Scientist: The target is a bacterial LuxR family transcriptional regulator: MKLKRRKAQQSQRRQFFTIILCPDPVAEVLLRQVLPSEFFSIKEPPSFDADLFIVEEGLLTPTEQKILRALVELGTLKAVAERLHYHPVTVKRYLRSICRKLKVKTALQATALATRLGLI

The starting design is a 63-residue minibinder: QEEEEVEEIDIDAEGADTKDDIRRVLLEALRRAVERRKRSGSRGPVRVRIRMSPPATFYILLR

A model of the two together, with the target as the first chain:
Amino acid sequence: MKLKRRKAQQSQRRQFFTIILCPDPVAEVLLRQVLPSEFFSIKEPPSFDADLFIVEEGLLTPTEQKILRALVELGTLKAVAERLHYHPVTVKRYLRSICRKLKVKTALQATALATRLGLI
Amino acid sequence: QEEEEVEEIDIDAEGADTKDDIRRVLLEALRRAVERRKRSGSRGPVRVRIRMSPPATFYILLR
């Protein structure tokens, strides 16, 4: 009896834990208004456990992607700055912006999430 | 080699005018993503590209 009820609920009420990565605030508000709560449970960051990500095209610029890929390869901010011929302060500023866009707190989290999402 | 296919589905929704139209498109994108993922045996993410003039082009990534 309990099993039958749970099966019926699952078939009718599957929700996707959803993260929206959308820096355009008009688009983000629209998405929140139109996504049916029966299927989309909107989560606030940080969350690597989401089932679903809705990502605005062009979230990361080509330069931001290059910085993250270099960080994955080289492991340190200093090495990234040397490889890409940036001042270390500039790399730190880019990483701060990237973390904001991905709604994460650290550069390590940014590399992990961007890789998972196929952004790099 | 890790040449696992990332399924990418492309939906043209440039004609969506109302919130109901946009909702329908997003639900269709989710439905296609779920079906594609099931067909692949849950072998990795499914990406759905949704082209909409307002508000923007989005990707839905189903893990």
């Amino acid at each position: 009896m309990k099993l039958k009820r749970r099966k019926a609920q699952q078939s009718q009420r599957r929700q996707f834990f959803t993260i929206i990565l959308c820096p355009d605030p008009v688009a983000e508000v629209l998405l929140r208004q139109v996504l049916p709560s029966e299927f989309f449970s909107i989560k606030e960051p940080p969350s690597f456990d989401a089932d679903l990500f809705i990502v605005e095209e062009g979230l990361l610029t080509p330069t931001e992607q290059k910085i993250l890929r270099a960080l994955v390869e080289l492991g340190t901010l200093k090495a990234v700055a040397e490889r890409l011929h940036y001042h270390p302060v500039t790399v730190k500023r880019y990483l701060r912006s990237i973390c904001r866009k991905l709604k994460v707190k650290t550069a390590l989290q940014a590399t992990a999430l961007a890789t998972r999402l196929g952004l790099i | 080699q890790e040449e696992e296919e990332v399924e990418e589905i492309d939906i043209d929704a440039e004609g969506a005018d109302t919130k109901d139209d946009i909702r329908r498109v997003l639900l269709e994108a989710l439905r296609r993503a779920v079906e594609r993922r099931k067909r692949s045996g849950s072998r990795g993410p499914v990406r759905v590209r949704i082209r909409m003039s307002p508000p923007a082009t989005f990707y839905i990534l189903l893990r």

Where do they meet?

Colleague: The binder's helix lies across a hydrophobic patch that includes the target's Phe16, Leu31, Leu35 and Phe40, while its third strand pairs with a target strand, running from Asp51 to Glu57. All structures and binding effects here are model predictions, not experimental findings.

Scientist: I'm worried that Leu26 to Gln, in the binder's helix, might wreck binding. Should I be?

Colleague: Yes, binding is predicted to worsen greatly. The leucine rests against the target's Leu31 and Leu35, and with glutamine no reliable pose emerges. Burying a polar amide there is probably costly.

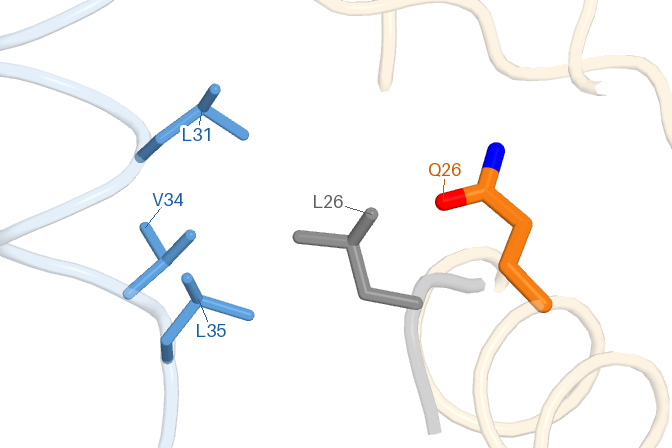
Leu26 to Gln overlaid on the earlier pose near target Leu31, Val34 and Leu35, with the old side chain gray, the new orange and target residues blue. Only one of the repeated predictions is pictured each time, with dashes for its possible hydrogen bonds; the text goes by what most predictions agree on, which may be fewer bonds.

Scientist: Does the Ile60 to Lys variant, in the third strand, bind more tightly than the parent, our best design so far?

Colleague: No, far less tightly, by prediction. Isoleucine touches the target's Leu52, but lysine finds no lasting partner. The binder shifts, trading Arg49's salt bridge with target Glu57 for one between Arg37 and target Asp51. The charge seems unwelcome against that leucine.

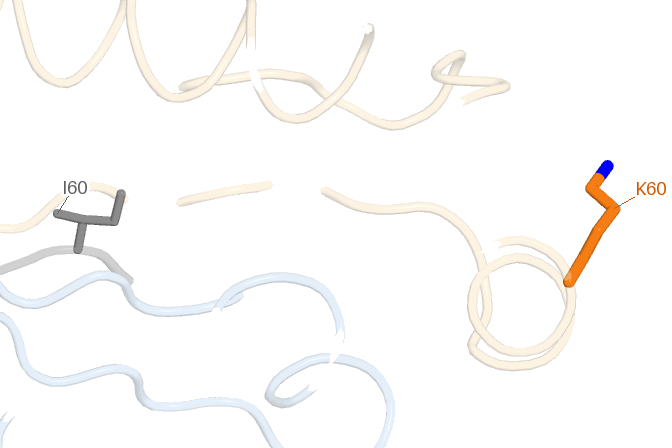
Ile60 to Lys, with the old binder overlaid on the new pose.

Scientist: Estimate the combined effect of Leu26 to Val, Leu61 to Arg, Leu62 to Arg and Arg63 to Tyr.

Colleague: They likely impair binding severely, and no dependable pose remains. In the parent, strand residues Leu61 and Leu62 meet the target's Leu117, Phe16 and Leu52. Charging both while shortening helix residue 26 could be disruptive, but no single mutation can be blamed.

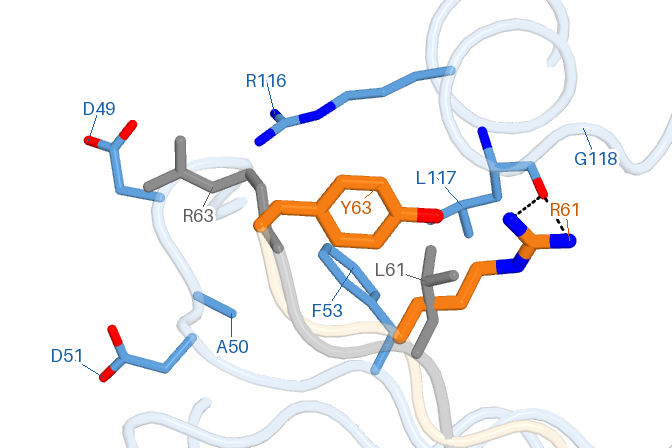
Arg63 to Tyr and Leu61 to Arg near target Asp51, Phe53, Arg116 and Leu117.

Scientist: Tighter or looser after Phe58 to Ile, in that same strand?

Colleague: Tighter, in the model, so this becomes the parent. Phenylalanine touches the target's Cys22, Ala27, Leu31, Ile54 and Glu56. Isoleucine keeps just Leu31 and Ile54, while binder Pro55 also reaches Leu31. Its branched shape suits strands and may fit better despite touching less.

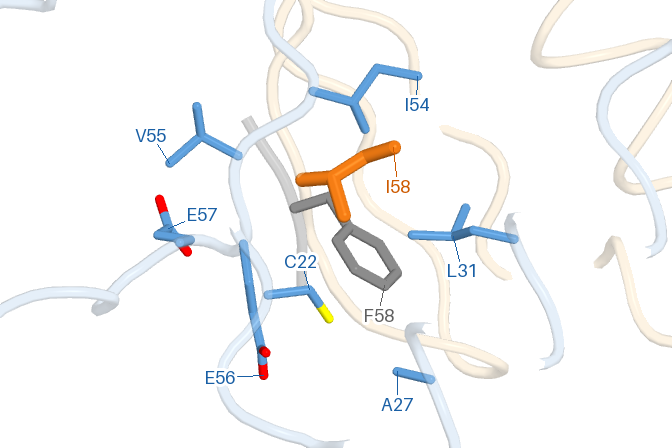
Phe58 to Ile among target Cys22, Ala27, Leu31, Ile54 and Glu56.

Scientist: Does Leu30 to Arg, in the binder's helix, hurt or help?

Colleague: It is predicted to hurt badly. The leucine sits against the target's Phe16 and Phe40, and the arginine variant has no trustworthy pose. The contacts don't show why.

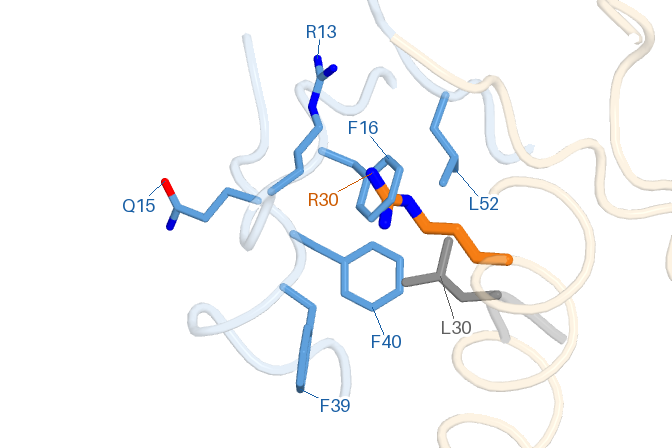
Leu30 to Arg overlaid on the earlier pose near target Phe16, Phe39 and Phe40.

Scientist: What happens to affinity with Leu61 to Ile?

Colleague: Predicted affinity rises, and the mutation is carried forward. Both residues make a backbone hydrogen bond with the target's Phe53 and touch its Leu117, so contacts don't explain the gain. Isoleucine's preference for strands may contribute.

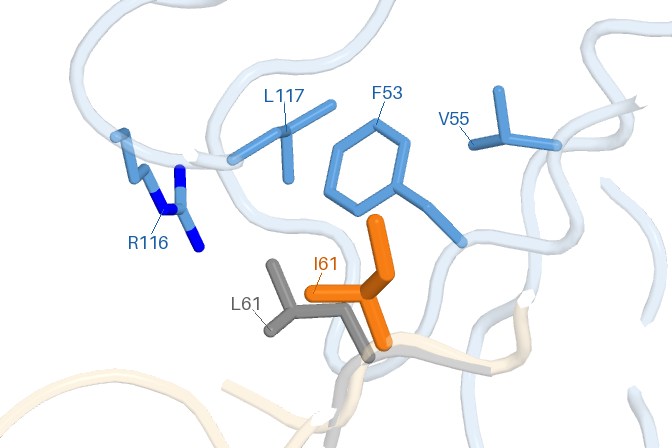
Leu61 to Ile beside target Phe53, Val55, Arg116 and Leu117.

Scientist: Should I worry about Thr57 to Pro, in the loop before that strand?

Colleague: No, it seems to leave predicted binding alone, and the parent stays. Both residues lie against the target's Glu57 and hydrogen-bond to its backbone. Proline has no amide hydrogen, so the binder presumably supplies its carbonyl.

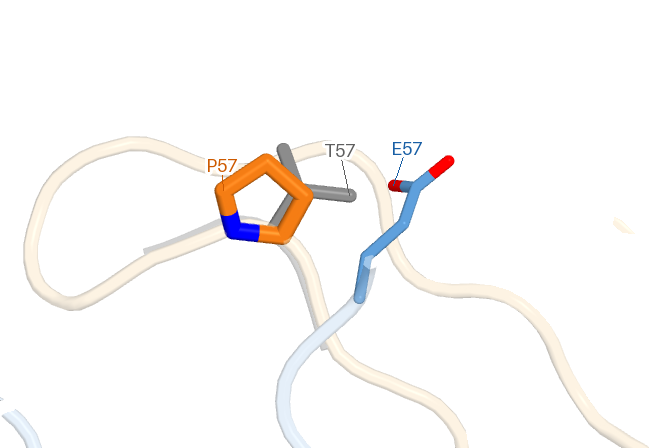
Thr57 to Pro beside target Glu57.

Scientist: Does Pro55 to Gly, in the same loop, bind more tightly than the parent?

Colleague: No, less tightly, the model says. Proline nestles against the target's Ala27, Leu30 and Leu31. Glycine keeps none of that, and binder Ile58 loses target Ile54.

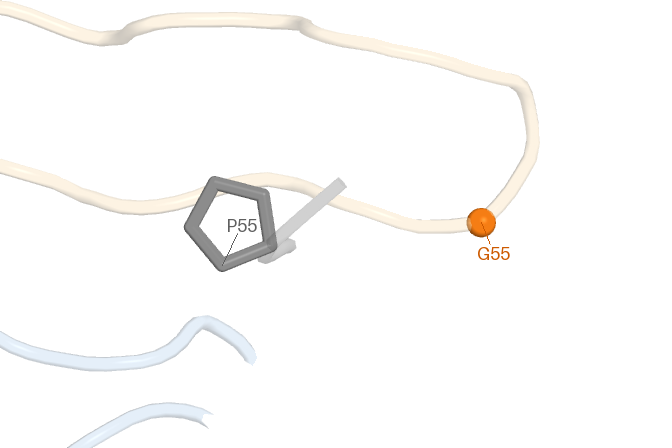
Pro55 to Gly, with the old binder overlaid on the new pose.

Scientist: What's your estimate for Pro55 to Lys?

Colleague: It likely impairs binding too. Lysine makes no stable contact, and Ile58 again loses target Ile54. Together, these variants suggest that proline's ring both covers nonpolar surface and positions the adjoining strand.

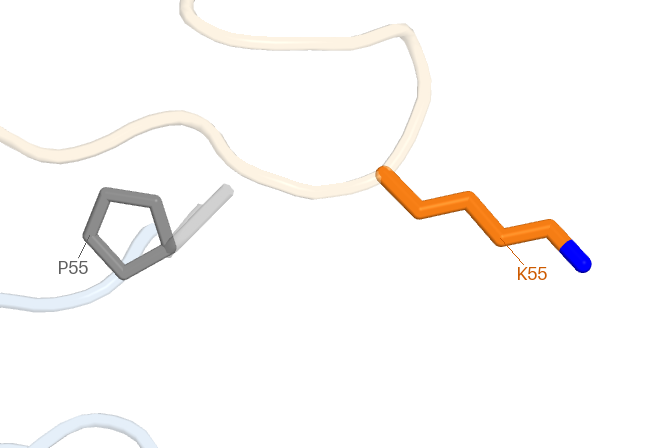
Pro55 to Lys, with the old binder overlaid on the new pose.

Scientist: Tighter or looser with the binder's Leu30 to Arg, now that the parent has Ile61?

Colleague: Neither, really, in this prediction, so leucine stays. Arginine keeps the target's Phe16 and Phe40, adds Phe39 and hydrogen-bonds to the backbone of Arg13. Its long stem may stand in for leucine while its tip finds a polar partner. Why the earlier parent responds so differently is unclear, so this tolerance is uncertain.

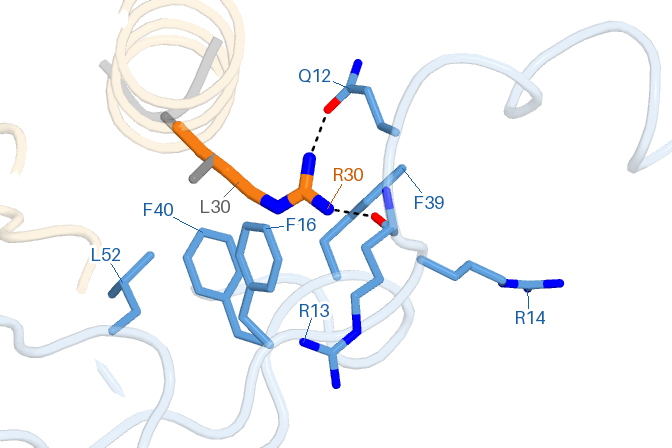
Leu30 to Arg near target Arg13, Phe16, Phe39 and Phe40.

Scientist: Does Tyr59 to Asn, in the third strand, hurt or help?

Colleague: Neither, by prediction, and the parent stands. Asparagine preserves the backbone pairing with target Val55 and the hydrogen bond to Glu57. The ring's packing against Glu57 disappears and seems dispensable.

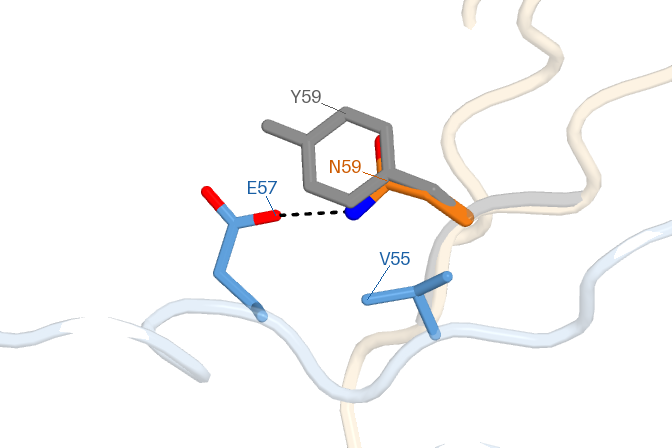
Tyr59 to Asn beside target Val55 and Glu57.

Scientist: What does the binder's Leu30 to Gln do to affinity?

Colleague: Computed affinity falls sharply. Glutamine abandons the target's Phe16 and Phe40, the pose moves, and binder Arg23 lets go of target Val34. Glutamine may offer neither leucine's hydrophobicity nor arginine's reach.

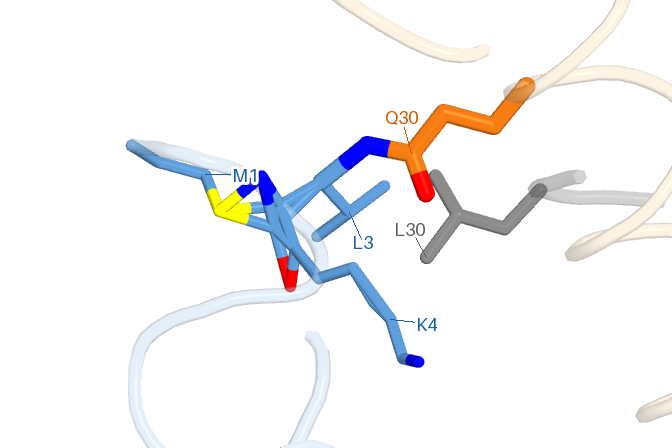
Leu30 to Gln, with the old binder overlaid on the new pose, near target Met1, Leu3 and Lys4.

Scientist: Could Leu30 to Trp, Val34 to Asn and Lys38 to Arg in the helix, plus terminal Arg63 to Thr, wreck binding?

Colleague: Yes, predicted binding is much worse. Tryptophan retains the target's Phe16 and Phe40, but asparagine loses valine's contact with Phe16, and residue 38 stays uninvolved. Threonine swaps the backbone bond to target Asp51 for bonds to Ala50 and Arg116. Binder Leu26 and Leu27 also lose contacts, suggesting a disturbed helix fit, though the cause isn't isolated.

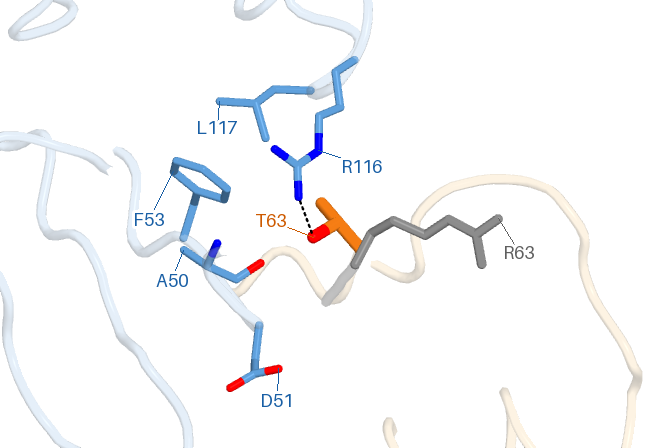
Arg63 to Thr near target Ala50, Asp51, Phe53 and Arg116.

Scientist: Does the Leu27 to Ile variant, also in the helix, bind more tightly than the parent?

Colleague: No, about as tightly in the model, so it isn't kept. Either side chain covers the target's Pro36 and Phe39, which apparently accept both shapes.

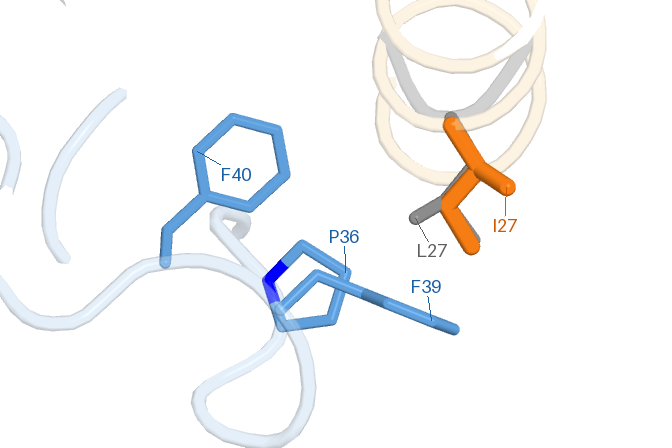
Leu27 to Ile beside target Pro36, Phe39 and Phe40.

Scientist: How would you estimate Val6 to Met, Ala56 to Pro, Tyr59 to Asn and Arg63 to Leu together?

Colleague: They likely improve binding, and all enter the parent. Leu63 keeps the backbone bond to target Asp51 and adds contact with Phe53, Arg116 and Leu117, while removing a positive charge near Arg116. Loop residue Pro56 settles against target Ala27 and Glu56, which alanine only grazes. Met6, in another loop, merely brushes target Leu117 and Gly118. Asn59 keeps its hydrogen bonds and is neutral alone, so the others probably matter more, but I can't divide the credit.

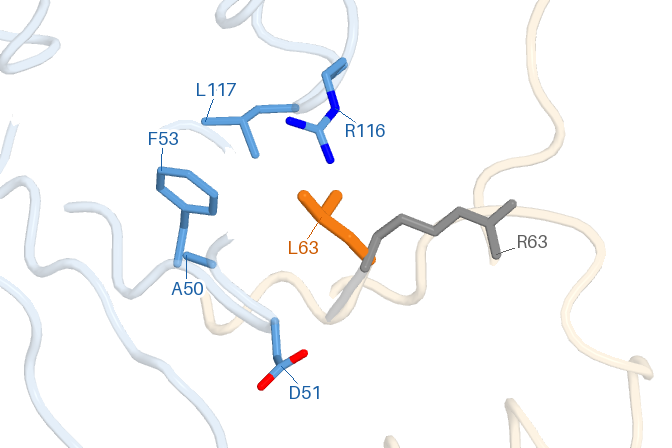
Arg63 to Leu near target Asp51, Phe53, Arg116 and Leu117.

Scientist: Tighter or looser after Glu4 to Leu, Arg23 to Tyr, Pro56 to Asn and Leu63 to Tyr?

Colleague: Much looser, by prediction. In the helix, Tyr23 still touches target Val34 and Pro36 but loses arginine's hydrogen bond to the Val34 backbone. Asn56 gives up target Ala27 and only skims Glu56, and Leu4 loses a faint loop contact with target Thr115. Tyr63 keeps leucine's contacts and adds a bond to target Arg116's backbone. The losses at 23 and 56 are plausible causes, but neither is isolated.

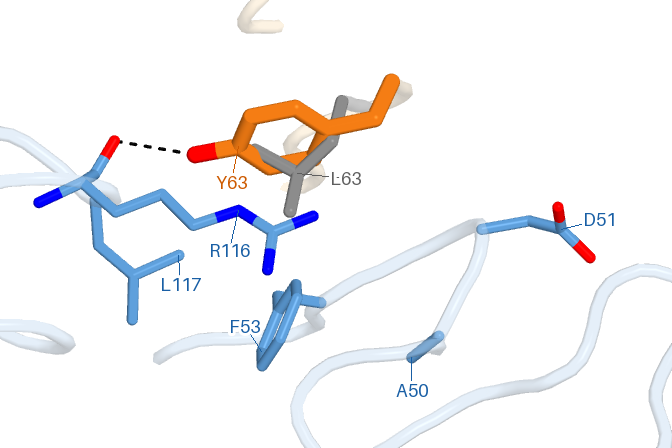
Leu63 to Tyr near target Asp51, Phe53, Arg116 and Leu117.

Scientist: Which design is best overall?

Colleague: The one carrying Val6 to Met, Ala56 to Pro, Phe58 to Ile, Tyr59 to Asn, Leu61 to Ile and Arg63 to Leu, predicted to bind far better than the start: QEEEEMEEIDIDAEGADTKDDIRRVLLEALRRAVERRKRSGSRGPVRVRIRMSPPPTINIILL

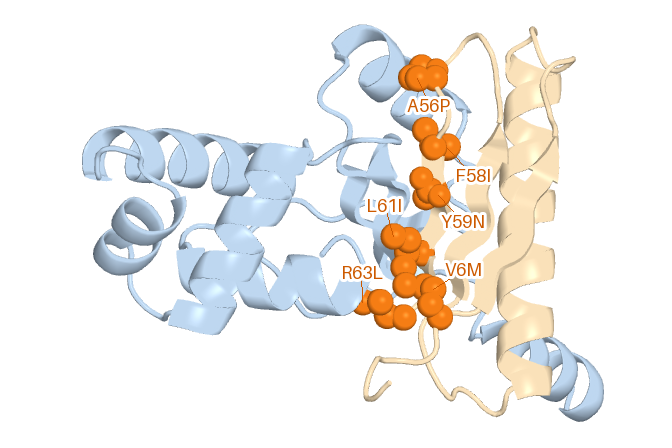
The final complex, with the target pale blue, the binder pale orange and side chains that differ from the start as orange spheres.

Scientist: So what does this target want from a binder?

Colleague: The predictions favor a hydrophobic helix face beside a paired strand. On the binder's helix, that means leucine at 26, leucine or isoleucine at 27, and most dependably leucine at 30, against the target's phenylalanines. In the strand, they favor isoleucine at 58, 60 and 61, preceded by proline at 55, while 57 and 59 tolerate changes that preserve their hydrogen bonds. Arg23, Val34, Pro56, Leu62 and Leu63 look worth keeping, though their support comes from combined mutations. The predictions argue against glutamine at 26 or 30, lysine at 60, and glycine or lysine at 55.